# Swapping side chains on a nanobody against a nucleoid-associated protein

The target is the nucleoid-associated protein GX546_01680 from an Acholeplasmataceae bacterium: MNRDMIKKLQKLQKEMQEAQEKIELTEFIGRASGCEVVMQGNRRLLDVTITKELLEDVEILEEVIIVAVNDALNQIDDTTEKVMGKYASMGGFGF

The starting binder is a nanobody, numbered sequentially rather than by an antibody scheme: EVQLVESGGGLVQAGGSLRLSCVASGITYVPYFMAWYRQPPGNERDWVATIEGGETYYADSVKGRFTVSRDNAKNTLYLQMNSLEPEDTATYYCWDWLSDIWGQGTLVTVSS

Computed backbone of the complex, before any changes:
């Protein structure tokens, strides 16, 4: 591997790392009826908001929390695939 | 579906000021990584300014004259343009890094 190729691969690796760090810092909002969660791209829950009406039915509350959390997780997964897929398909070459 | 809509462009005399707005809608995340670009007539799109979280960065040609800022409550990115020069004439676009979505642009014309 020649010197120019090594430099291109190092630049790609740096760009991929920076993109991953940006995704991990991003706050994603997962939603279900009456429930919102804020989840960072590193998959840490930061906040949960529920409406008063959900407190009246624990089974519905439990389901809504699961849906909202999975909504945020799906957004993180989909975003990561979209963003990182650009780098993986390029193989270290400019974009 | 994320949409970005720029506004605030127009005709202004050299030395004047304009403030551009970029309103984001359909967002399910906080858009911490956004930028302004501009396309002068007959030329390629050039980077103008970037906001990354709390940090701002500027192209040398606009440094000291332009200021990028964001109002998170309104999901709005701003570009304050002062001391405008005829060379600043362009269509200005906002861009969101995460979604890779561009606005449709707003035309700024600076007359001498």
């Amino acid at each position: 591997m020649n010197r120019d190729m090594i430099k291109k691969l190092q630049k790609l690796q740096k760009e991929m790392q920076e993109a991953q760090e940006k995704i991990e810092l991003t706050e994603f909002i997962g939603r279900a009826s009456g429930c919102e969660v804020v989840m960072q791209g590193n998959r840490r829950l930061l906040d949960v908001t529920i409406t008063k009406e959900l407190l009246e039915d624990v089974e519905i509350l439990e389901e809504v929390i699961i849906v909202a959390v999975n909504d945020a997780l799906n957004q993180i997964d989909d975003t990561t695939e979209k963003v990182m897929g650009k780098y993986a398909s390029m193989g270290g070459f400019g974009f | 579906e994320v949409q970005l809509v720029e506004s605030g462009g127009g005709l202004v005399q050299a030395g004047g000021s304009l403030r551009l707005s970029c309103v984001a809608s359909g967002i399910t995340y906080v858009p911490y990584f956004m930028a302004w670009y501009r396309q002068p007539p007959g030329n390629e799109r050039d980077w103008v300014a970037t906001i990354e979280g709390g940090e701002t960065y500027y192209a040398d040609s606009v440094k000291g004259r332009f200021t990028v800022s964001r109002d998170n409550a309104k999901n709005t990115l701003y570009l304050q343009m002062n001391s405008l020069e005829p060379e600043d004439t362009a269509t200005y676009y906002c861009w969101d890094w995460l979604s890779d979505i561009w606005g449709q642009g707003t035309l700024v014309t600076v007359s001498s």

The site spans two target helices and a neighboring stretch of loop and strand. In CDR1, binder T28 and V30 form backbone hydrogen bonds with target I29 and E27, while binder Y29 rests against target T26 and F28. Binder F33 and E52 meet target K22, and CDR3 reaches the helices through W97, L98, S99 and D100.

All structures and outcomes here are computed, with each effect read from a comparison of predicted interfaces rather than measured. Each candidate is compared with the parent, the best design so far.

## W97V/S99N/D100L

The W97V/S99N/D100L variant should bind far less tightly than the parent. It cannot be placed reliably on the target.

In the parent, binder W97 spreads over target A19, K22, I23 and V83, the binder's S99 backbone hydrogen-bonds to target K82, and binder D100 forms a salt bridge with target K86. Valine covers much less surface than tryptophan and leucine has no charge, but the swaps come together, so none can be singled out.

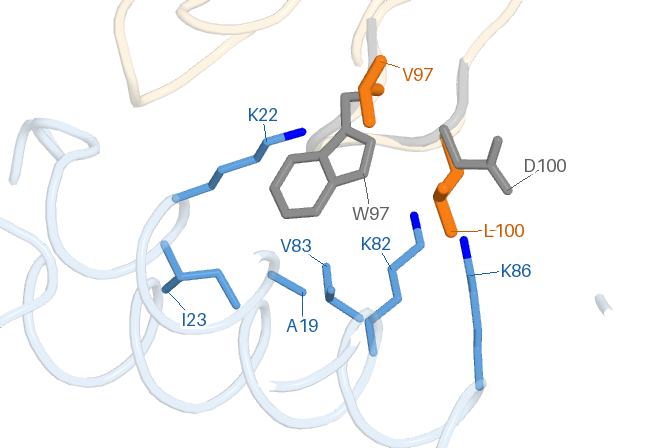
W97V and D100L laid onto the parent's pose near target A19, K22, I23, V83 and K86, with old side chains gray, new ones orange and target residues blue. Throughout, dashed lines are the polar contacts of just the one model drawn; the description keeps to bonds found in a majority of the models.

## Y29L/W97Y/L98S

With Y29L/W97Y/L98S, affinity will probably fall sharply. No dependable binding mode emerges.

Besides shrinking binder W97, this candidate alters both binder residues that touch target F28: Y29, which also meets target T26, and L98, which also meets target T79. Smaller side chains at all these positions plausibly leave too little nonpolar surface to bury.

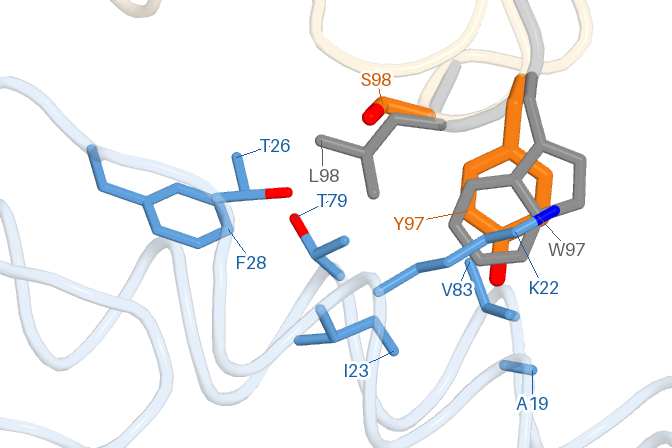
W97Y and L98S laid onto the parent's pose near target I23, F28, T79 and V83.

## I27E

If I27E is tested, it should come out far behind the parent. Its position on the target is uncertain.

Binder I27 has no lasting contact with the target, so the contacts do not explain this. The isoleucine may help shape CDR1 in a way that a charged glutamate cannot.

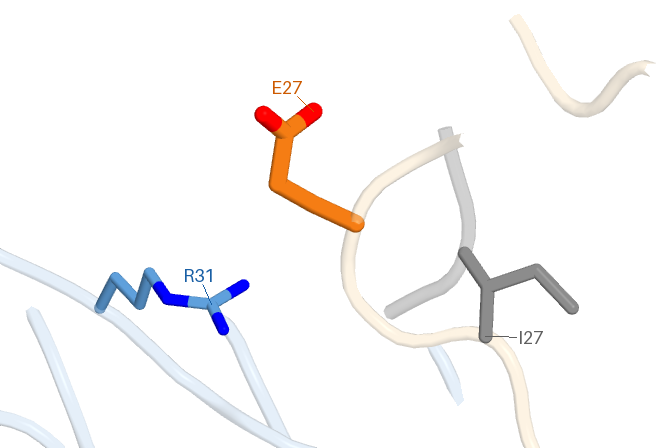
I27E laid onto the parent's pose near target R31.

## E52R

The binder bearing E52R is predicted to underperform the parent by a wide margin. The model finds no convincing placement for it.

Binder E52, in CDR2, forms a salt bridge with target K22. Arginine reverses the charge, presumably replacing attraction with repulsion.

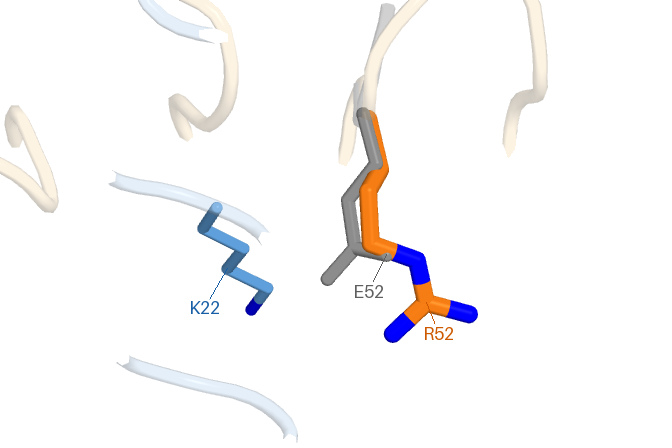
E52R laid onto the parent's pose beside target K22.

## V30R/Y32T/E55S

Compared with the parent, the binder carrying V30R/Y32T/E55S shows a predicted gain in affinity. It becomes the new parent.

Binder R30 keeps valine's backbone hydrogen bond and close contact with target E27, and adds a salt bridge to that glutamate. Binder Y32 only grazes target L25 and E27, and T32 makes no persistent contact. Binder position 55 stays clear of the target before and after. The new charge pair is the likeliest explanation, though no candidate isolates it.

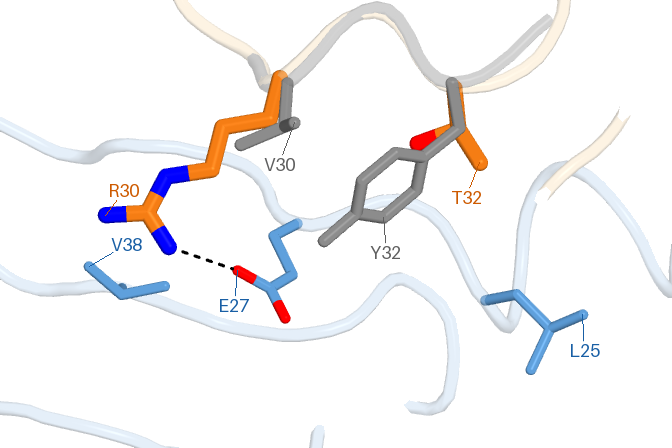
V30R and Y32T beside target L25, E27 and V38.

## E52F

In the model, E52F seems to hurt binding badly. The complex has no trustworthy arrangement.

Phenylalanine offers a large nonpolar face, but it cannot replace the salt bridge from binder E52 to target K22. Removing the negative charge appears costly even without adding a positive one.

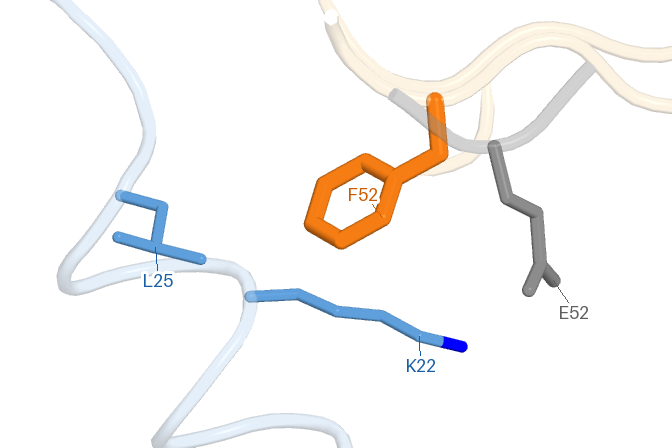
E52F near target K22 and L25.

## Y29K/R30N/L98Y

The Y29K/R30N/L98Y variant should bind much more weakly than the parent. Where it would sit is unresolved.

Lysine puts a charge where binder Y29 lies against target T26 and F28. Asparagine cannot form binder R30's salt bridge with target E27, and tyrosine may crowd the space binder L98 fills by target F28 and T79. Any of these could contribute.

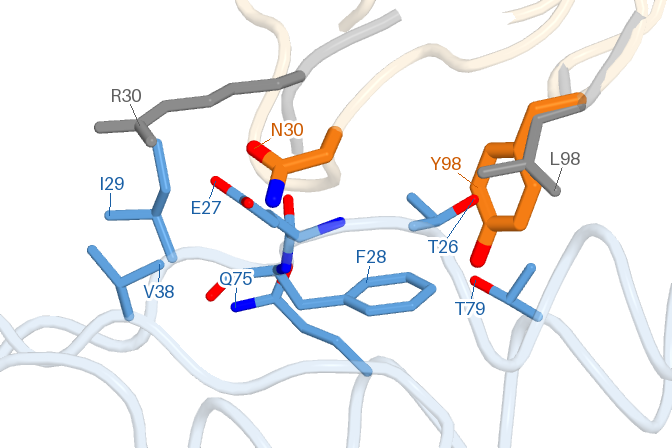
R30N and L98Y laid onto the parent's pose near target E27, F28 and T79.

## Y29I

With Y29I, affinity will probably drop steeply.

Binder I29 still touches target F28 but loses target T26. Binder T32 picks up T26 and a hydrogen bond to the target's E27 backbone. Farther away, binder E52 loses its salt bridge with target K22, and binder W97 loses target I23 and V83. This suggests that the tyrosine ring helps seat the whole nanobody, and that a short, branched replacement lets it shift.

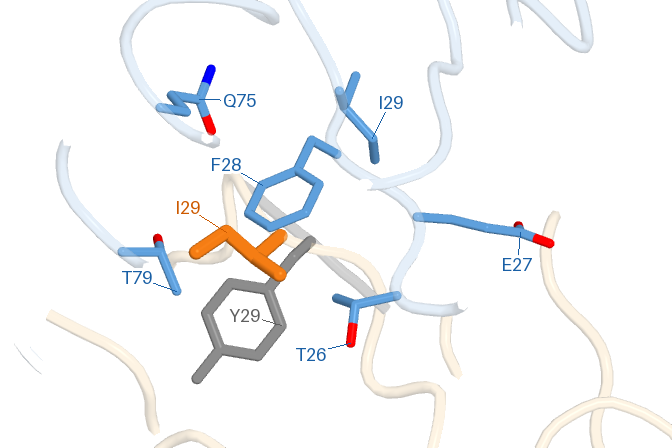
Y29I near target T26, E27 and F28.

## R30G/F33Y/G54L

If R30G/F33Y/G54L is tested, it should finish far behind the parent. The prediction does not settle on a bound position.

Glycine removes the binder side chain that pairs with target E27 and may loosen the backbone there. F33Y adds a hydroxyl to the binder ring beside target K22. G54L adds bulk at a CDR2 position with no regular target contact, where glycine may ease a turn. Their effects cannot be separated.

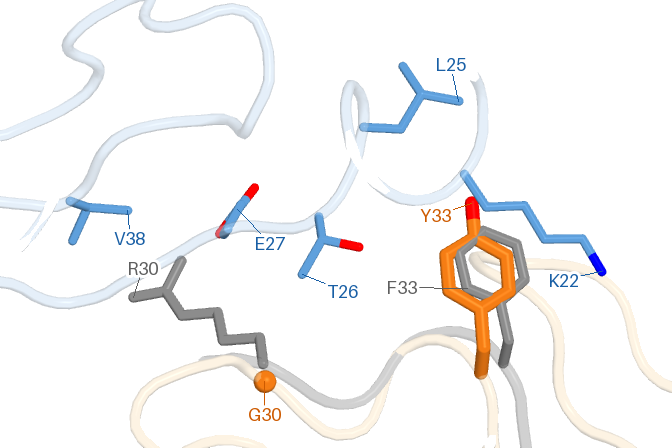
R30G and F33Y near target K22, L25 and E27.

## T28I/F33V/E52P

The binder bearing T28I/F33V/E52P is expected to perform far worse than the parent. Its docking is unreliable.

Binder T28 lies against and hydrogen-bonds to target Q75, alongside its backbone bond to target I29, and isoleucine lacks its hydroxyl. The other swaps take away the ring and the charge that meet target K22. Given the earlier swaps at binder position 52, losing that glutamate could be enough by itself.

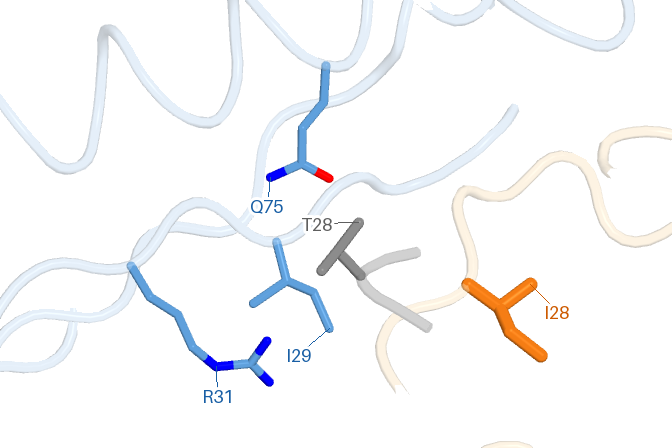
T28I laid onto the parent's pose near target I29, R31 and Q75.

## F33W

Compared with the parent, the binder carrying F33W shows essentially no change in predicted affinity. The swap is not carried forward.

Binder W33 leans on target K22 as phenylalanine does, while binder W97 loses contact with target I23. There seems to be room for a bigger ring, but no net benefit.

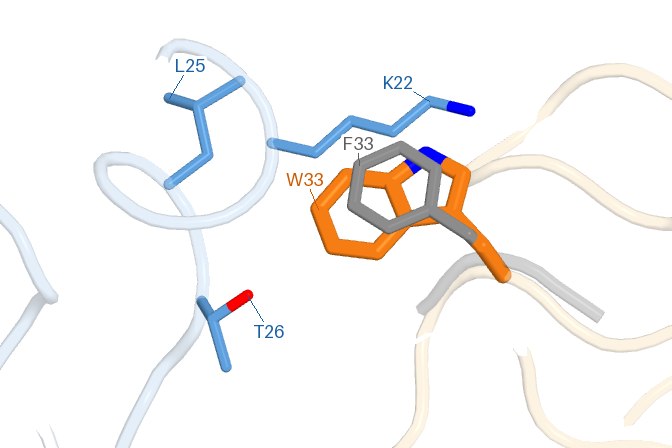
F33W near target K22, L25 and T26.

## F33L

F33L seems to hurt predicted binding.

Binder L33 still touches target K22, so the contacts alone do not explain the loss. Since tryptophan is tolerated, a flat aromatic face may suit the lysine's long side chain better than leucine does.

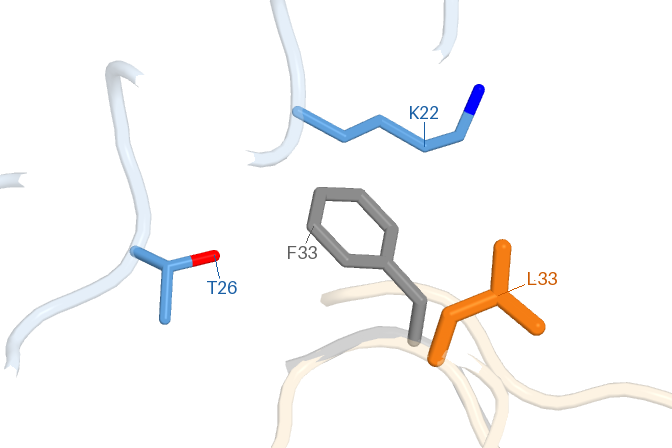
F33L near target K22 and T26.

## R30T/F33L/S99L

The R30T/F33L/S99L variant should bind far less tightly than the parent. No credible complex is found.

Threonine cannot make binder R30's salt bridge with target E27, and F33L is already unfavorable alone. Binder S99 has no consistent target contact in this parent. The larger loss suggests that R30T, S99L or both add to the cost.

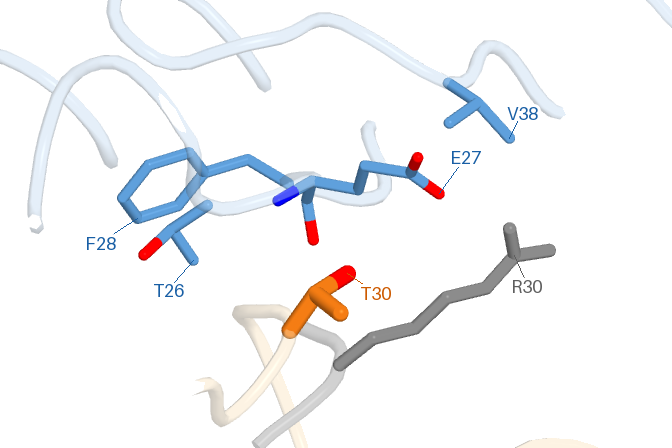
R30T laid onto the parent's pose near target T26, E27, F28 and V38.

## E52N

With E52N, affinity will probably decrease greatly. The binder's placement is again in doubt.

Asparagine is polar, but it is shorter than glutamate and neutral, so it cannot form the salt bridge with target K22. Together with the arginine and phenylalanine results, this points to a need for negative charge at binder position 52.

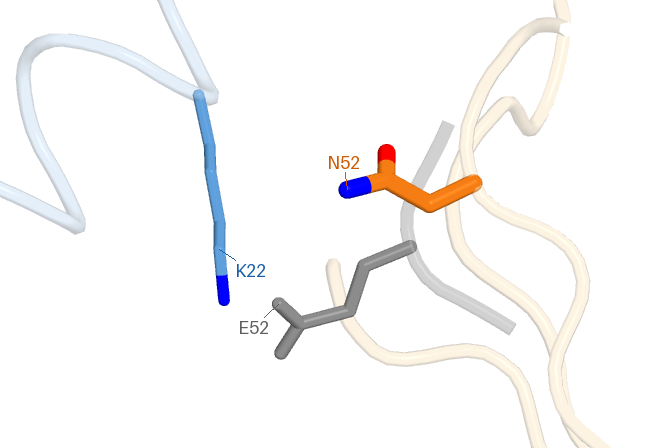
E52N beside target K22.

## L98N

If L98N is tested, it should trail the parent by a long way. The model cannot position it with any assurance.

Binder L98 nestles against target F28 and T79. Asparagine is similar in size, but its amide needs hydrogen-bond partners that this largely nonpolar patch probably cannot supply.

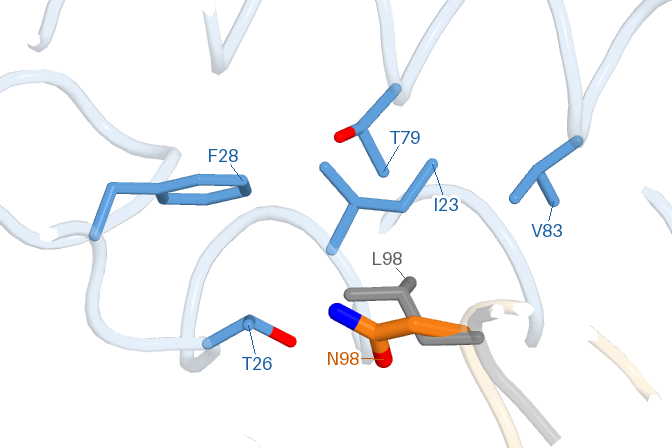
L98N near target I23, F28, T79 and V83.

## P31L

The binder bearing P31L is predicted to outperform the parent. It becomes the new parent.

Neither proline nor leucine at binder position 31 holds a contact with the target, so direct contacts do not account for the gain. Removing proline's backbone constraint may let CDR1 settle more comfortably.

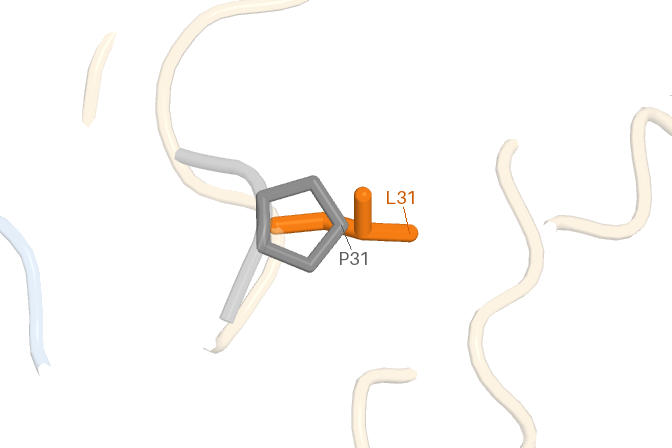
P31L, with no target residue close enough to be drawn.

## R30K/F33Y/D100E

Compared with the parent, the binder carrying R30K/F33Y/D100E shows a predicted loss of affinity. The parent stays.

Binder K30 keeps the contacts with target E27, including the salt bridge, and binder E100 still pairs with target K86. Binder Y33 stays against target K22 and gains a hydrogen bond to its backbone, but lacks the contact with target L25 that F33 makes in this parent. Binder Y29 also loses target T26. The lost packing may outweigh the new bond, though no single swap can be blamed.

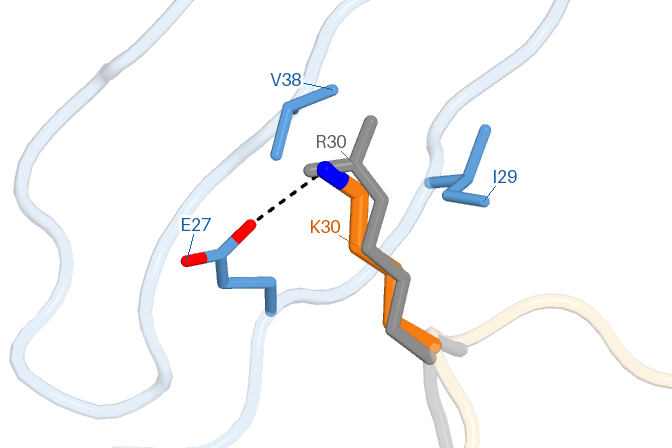
R30K near target E27, I29 and V38.

## The final design

The best design carries V30R/P31L/Y32T/E55S: EVQLVESGGGLVQAGGSLRLSCVASGITYRLTFMAWYRQPPGNERDWVATIEGGSTYYADSVKGRFTVSRDNAKNTLYLQMNSLEPEDTATYYCWDWLSDIWGQGTLVTVSS

It is predicted to bind far better than the starting nanobody, with moderate confidence in the modelled interface.

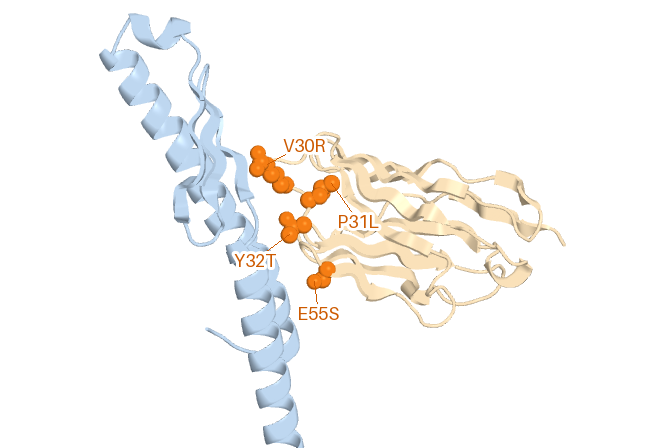
The whole final complex, with the target pale blue, the binder pale orange and side chains that differ from the start as orange spheres.

## What this target wants

The predictions favor nonpolar packing flanked by complementary charges. The clearest preferences are for binder glutamate at 52 facing target K22, tyrosine at 29 over target T26 and F28, and leucine at 98 against target F28 and T79. Binder position 33 appears to need an aromatic ring beside target K22, with phenylalanine and tryptophan about equal.

The favored design also has binder R30 pairing with target E27, D100 pairing with target K86, W97 covering target A19, K22, I23 and V83, and T28 hydrogen-bonding to target I29 and Q75. These positions change only alongside others, so their individual importance is less certain.

The predictions argue against neutralizing or reversing the charge at binder 52, making 98 polar, or trading the rings at 29 and 33 for aliphatic side chains. Binder CDR1 residues without lasting target contacts matter too: the model prefers isoleucine to glutamate at 27, and leucine to proline at 31.